The target is the DALR anticodon-binding domain-containing protein from Oenococcus oeni.

Target sequence: TGVTFVDEEACPIVSRLSAYPEMIKRAWQLREPSIVAKYLLSLARDFNSYYAHTKILVNNEKMQSRLSLVQGVCSVLKSGLNLLGVSAPNQM

Starting minibinder: DDWRKKLKEGLKKGLPKEQSQKYIKKIESNPGASEDSPEIMDNAIVAIAFQYEFVKELLKKLLKKQ

The two are predicted to dock like this:
């Protein structure tokens, strides 16, 4: 039921994922879709750092926590891209 | 522009109903449009889309190892 940290390197990702609703609120309040884009880039960088230092695919006791983390990252990137896809093609 | 309408539709699809309705009400109460930098936004979206595809493939691998 609860999500536990996979590694210490996962903490920035967990923290950023938990901040997603507040980021949306801020992007909305400030009328700035770029806040969504900056958030997603930061999440991507956090994940790349984690991936570079973690053997995510090793089948061990942490695999379920890693699966949950990756599912969360995947869901937030998808949701954020849908929002940006609506606001992005001013030039197209 | 139609970004407000598409944002509402995306929120309905991407979040639980209670959360999406909360943010949809905030969208409807904000009349203005925000300034965008199209070139920066296009580059960011491409980078994020590539990251999303990578994370999707990683998730598939994790699910196979289950």
């Amino acid at each position: 039921t609860g999500v536990t940290f996979v590694d210490e390197e996962a903490c920035p990702i967990v923290s950023r994922l938990s901040a997603y609703p507040e980021m949306i609120k801020r992007a909305w309040q400030l009328r700035e879709p770029s806040i969504v884009a900056k958030y997603l880039l930061s999440l991507a960088r956090d994940f790349n750092s984690y991936y570079a230092h973690t053997k995510i695919l090793v089948n061990n006791e942490k695999m379920q926590s890693r699966l949950s983390l990756v599912q969360g990252v995947c869901s937030v990137l998808k949701s954020g891209l849908n929002l940006l896809g609506v606001s992005a093609p001013n030039q197209m | 522009d139609d970004w407000r309408k598409k944002l509402k539709e995306g929120l309905k699809k991407g979040l639980p109903k209670e959360q999406s309705q909360k943010y949809i009400k905030k969208i409807e109460s904000n009349p203005g449009a925000s300034e965008d930098s199209p070139e920066i936004m296009d580059n960011a979206i491409v980078a994020i889309a590539f990251q999303y595809e990578f994370v999707k493939e990683l998730l598939k691998k994790l699910l196979k190892k289950q």

Every structure here is a computed model, and every effect on binding is predicted from those models rather than measured.

What does A49→L + L63→E do to the starting design? Both positions lie on the binder's third helix, with A49 against target L81 and L63 against target L67.

Result: Predicted binding is about the same, so the starting design remains the current lead. The pose shifts, L49 and binder I45 both reach target V86, and E63 only grazes target L67 and Q71. A gain at one site may offset a loss at the other.

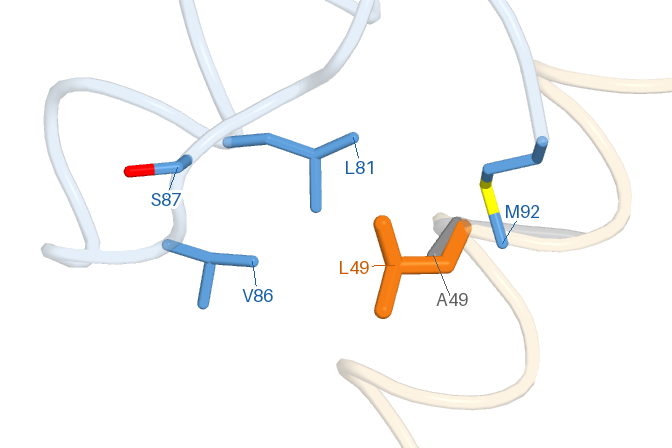
A49→L near target L81 and V86, with the old side chain in gray, the new one in orange and target residues in blue. In every panel, a dashed line is a polar contact in that particular model; some don't hold up in repeat predictions, and the text doesn't count them.

How about E35→W? This glutamate sits in a binder loop and makes no lasting contact with the target.

Result: The substitution is predicted to boost binding, and this design becomes the current lead. In a shifted pose, W35 lies against target S34, K38 and L41, while binder L62 picks up target M63. The broad ring probably covers surface that the glutamate leaves unused.

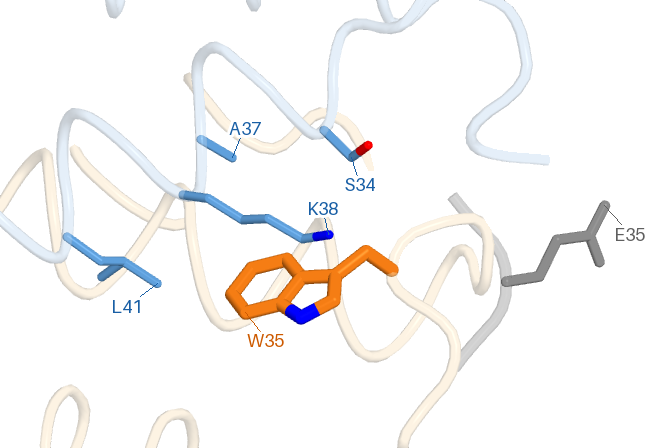
E35→W with target S34, A37, K38 and L41, the old binder overlaid on the new pose.

What happens with K17→Q? The lysine, on the binder's second helix, rests against target Y51.

Result: A large boost in binding is predicted, and Q17 joins W35 in the current lead. Glutamine touches the same tyrosine, and binder K56 loses target C74, so the contacts do not explain the gain.

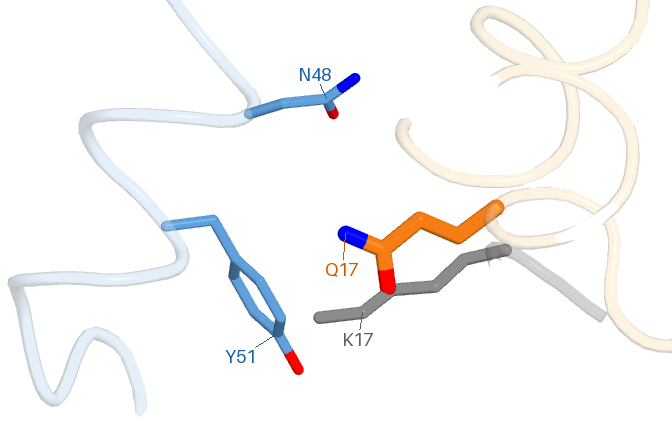
K17→Q beside target N48 and Y51.

How does Q21→E + Q51→A fare? Binder Q21, on helix 2, skims target N48. Binder Q51, on helix 3, hydrogen-bonds to that asparagine and touches target A44.

Result: The pair is computed to be neutral and is not kept. A51 still touches target A44, and E21 now supplies the hydrogen bond to target N48. That handover may make up for the lost glutamine.

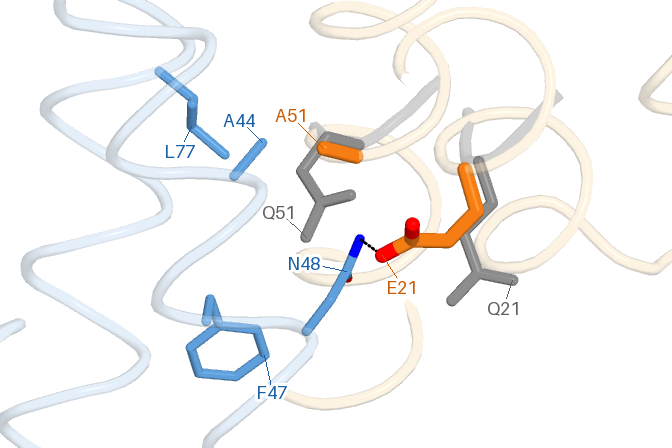
Q21→E + Q51→A among target A44, F47, N48 and L77.

And A44→E + A47→V? Both alanines are on binder helix 3, where A44 leans on target L41 and A47 just brushes it.

Result: This design is predicted to diminish binding sharply and is dropped. Both new residues touch target L41, but the pose shifts, binder E28 loses its salt bridge to target R45, and W35 leaves target S34 and A37. The added bulk may push the binder out of position.

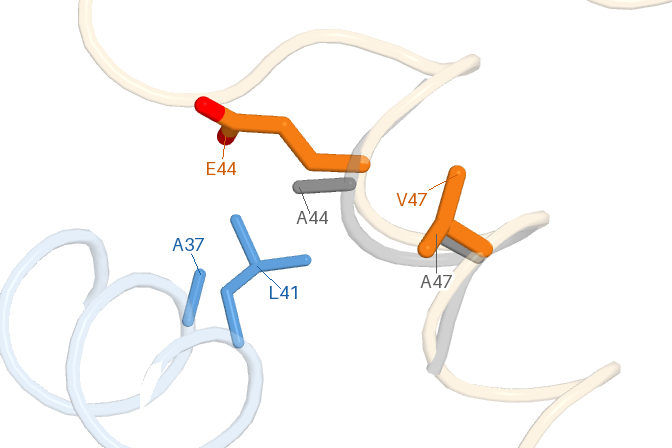
A44→E + A47→V near target A37 and L41.

What comes of I45→H? This helix 3 isoleucine contacts target L84.

Result: Histidine is computed to be strongly unfavorable, so I45 stays. H45 still meets target L84, yet the salt bridge to target R45 goes, as do W35's contacts with target S34 and A37. A polar ring may sit poorly on this hydrophobic patch.

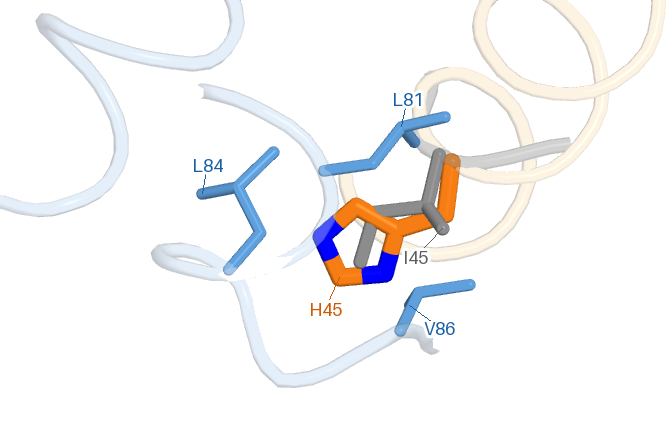
I45→H beside target L81, L84 and V86.

What about two aromatics, I45→F + I48→Y? Binder I45 touches target L84, and I48, one turn along, nestles among target A37, L40, L41 and L81.

Result: The pair is predicted to diminish binding greatly and is discarded. The model finds no reliable placement for the binder, so new contacts cannot be read. Crowding is plausible, though neither ring can be singled out.

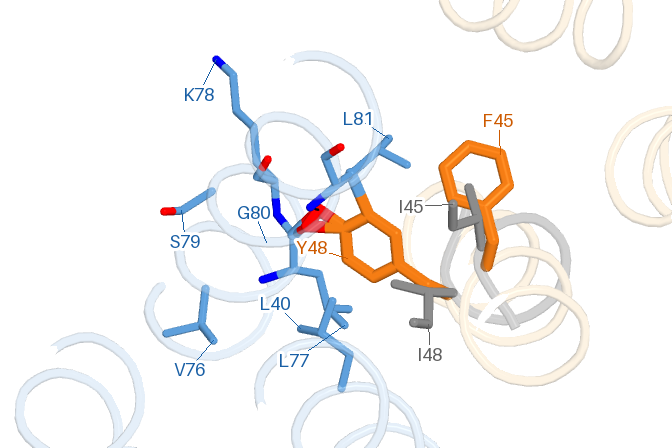
I45→F + I48→Y with target residues including L40, L77, G80 and L81.

Where does A49→E + L58→I take the design? On helix 3, A49 touches target L81, and L58 touches target F47, Y51 and L57.

Result: Computed binding hardly moves, and the current lead stands. E49 keeps target L81, while I58 trades target L57 for I56 and V70. Both positions appear to allow some variety.

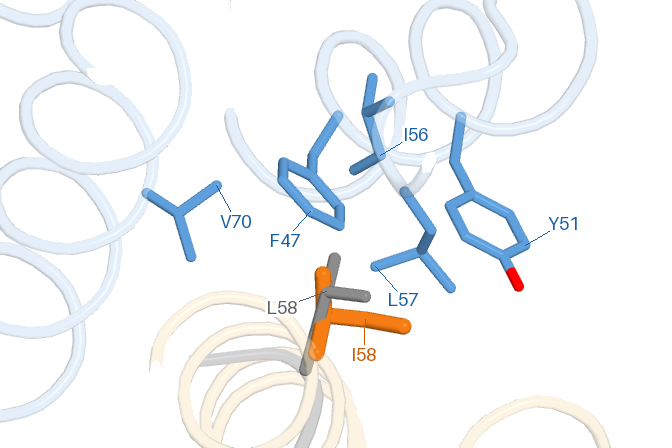
L58→I among target F47, Y51, I56, L57 and V70.

What is the effect of E28→D? This helix 2 glutamate forms the salt bridge with target R45.

Result: The change is computed to be highly unfavorable, and E28 is retained. D28 has no stable target contact, and binder A44 loses target L41. Aspartate carries the same charge but is one carbon shorter, so it probably cannot reach the arginine.

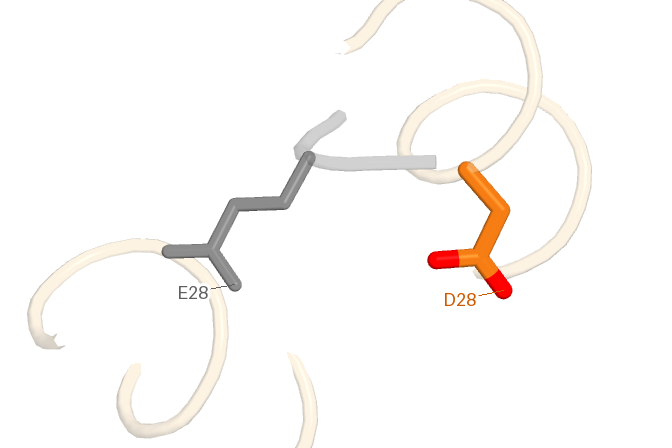
E28→D, the old binder overlaid on the new pose, with no target residue near enough to draw.

How does I48→W play out? The binder's isoleucine occupies the hollow lined by target A37, L40, L41 and L81.

Result: Tryptophan is predicted to diminish binding severely and is not kept. No dependable pose emerges, as in the design carrying Y48. The likely trouble is a ring too large for the space.

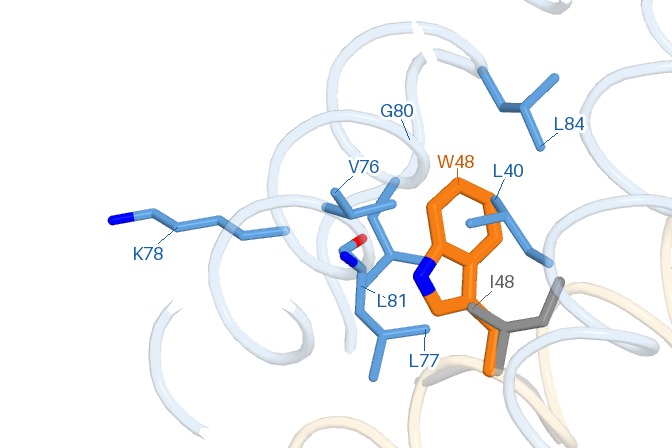
I48→W with target residues including L40, L77, L81 and L84.

What follows from L58→E? In the current lead, this leucine lies against target F47, Y51 and L57.

Result: Predicted binding is essentially unchanged, so L58 stays. E58 gives up target F47 and L57 but keeps target Y51 and adds a hydrogen bond to it, which may repay the lost hydrophobic contact.

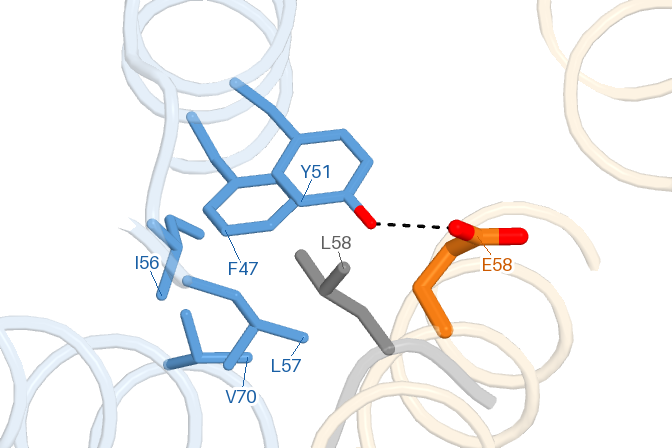
L58→E near target F47, Y51, I56 and L57.

And V55→M? This helix 3 valine sits among target F47, V73, C74 and L77.

Result: The substitution is computed to be neutral and is left behind. M55 keeps those partners and extends to target V70. Its flexible, nonpolar chain seems to fit without offering a net advantage.

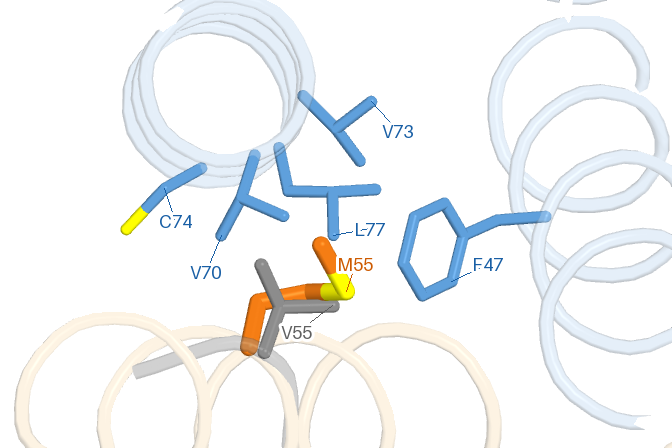
V55→M among target F47, V70, V73, C74 and L77.

What comes of Y52→E + L58→T? On binder helix 3, Y52 lies across target C74, L77, K78 and L81, and L58 meets target F47, Y51 and L57.

Result: This design is computed to be very unfavorable and is set aside. Its pose is too uncertain to show new contacts. Since position 58 tolerates both isoleucine and glutamate, the likelier cause is replacing the tyrosine ring with a charge on a mostly hydrophobic patch, though that substitution is not tested alone.

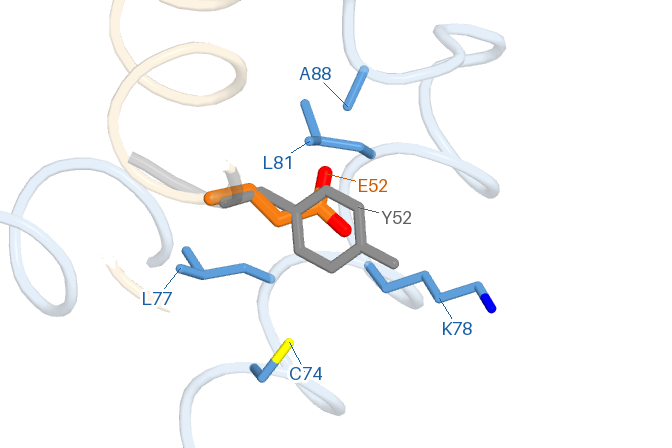
Y52→E with target C74, L77, K78, L81 and A88.

What does A44→L do? The binder's alanine rests on target L41.

Result: Binding is predicted to diminish steeply, and the alanine is kept. L44 still touches target L41, while W35 loses target A37. Those modest changes hardly explain the drop, but together with the earlier design carrying E44, they suggest little room at this position.

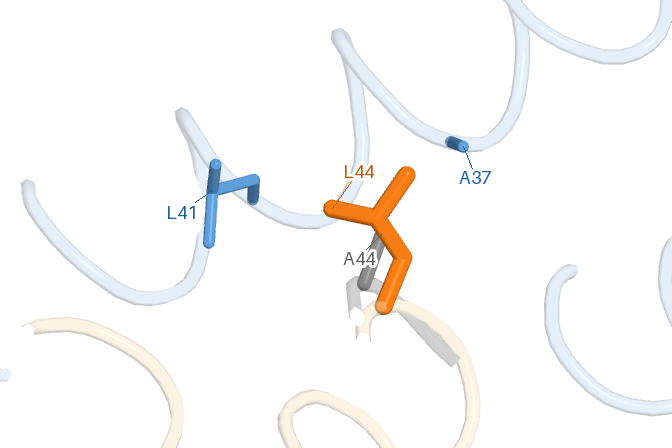
A44→L beside target A37 and L41.

How does L11→K + I48→A fare? L11, on the binder's first helix, has no consistent target contact, whereas I48 touches target A37, L40, L41 and L81.

Result: The pair is computed to be favorable, and both substitutions enter the current lead. A48 retains target L40 and L81, although helix 3 sheds some contacts, including that of I45 with target L84. Helix 1 now engages, with K11 and L7 on target M92 and W3 on target V86. A smaller residue at 48 may let the binder settle differently, but neither substitution is tested alone, so the credit cannot be divided.

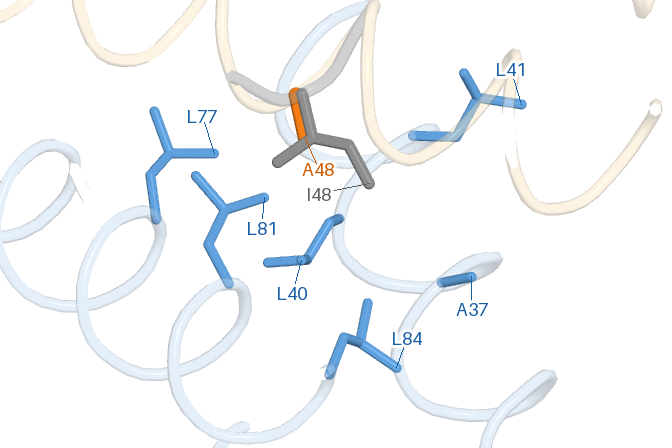
I48→A among target A37, L40, L41 and L81.

What happens with L63→F? This leucine, near the end of helix 3, contacts target L67.

Result: Little change in binding is predicted, and the current lead holds. F63 touches the same partner. Binder Q17 gains a hydrogen bond to target N48, while L7, K11 and E53 lose target M92, changes that may cancel out.

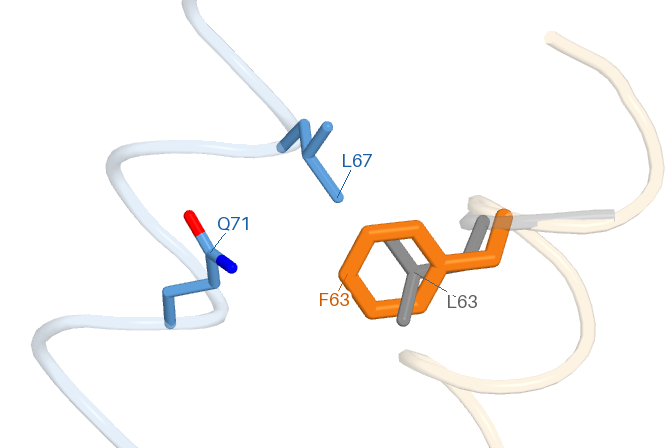
L63→F beside target L67 and Q71.

How about Q17→R? This helix 2 glutamine rests against target Y51.

Result: Arginine is computed to be neutral, so Q17 stays. R17 keeps target Y51 and hydrogen-bonds to both the backbone and side chain of target N48. The cost of confining a long, charged side chain may offset those bonds, which would also fit the poorer showing of lysine here.

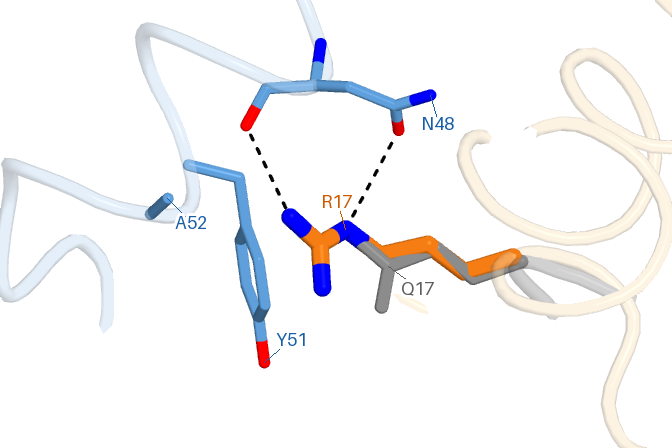
Q17→R near target N48, Y51 and A52.

The best design overall carries L11→K + K17→Q + E35→W + I48→A. It is predicted to bind far better than the start, and its interface is modelled with confidence.

Final minibinder: DDWRKKLKEGKKKGLPQEQSQKYIKKIESNPGASWDSPEIMDNAIVAAAFQYEFVKELLKKLLKKQ

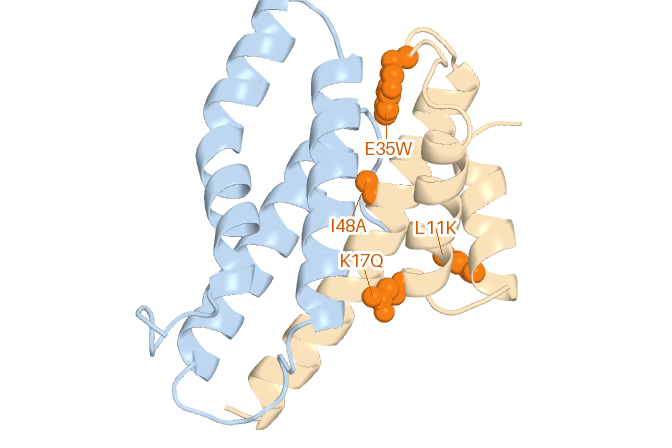
The final complex, with the target in pale blue, the binder in pale orange and the side chains that differ from the start as orange spheres.

What does this target want from a binder? The predictions favor a largely hydrophobic face on helix 3, with binder Y52, F54, V55, L59 and L62 covering the surface around target F47, V70, C74, L77 and L81. Beyond that helix, they favor a glutamate at binder position 28 to reach target R45, a tryptophan at 35 against target K38 and L41, and glutamine or arginine over lysine at 17. Alanine at 48 is favored together with lysine at 11, while positions 49, 55, 58 and 63 accept some variety.

The predictions argue against enlarging binder A44, putting a large ring at 48 or histidine at 45, and shortening E28. Replacing Y52 with an acidic residue is probably best avoided too.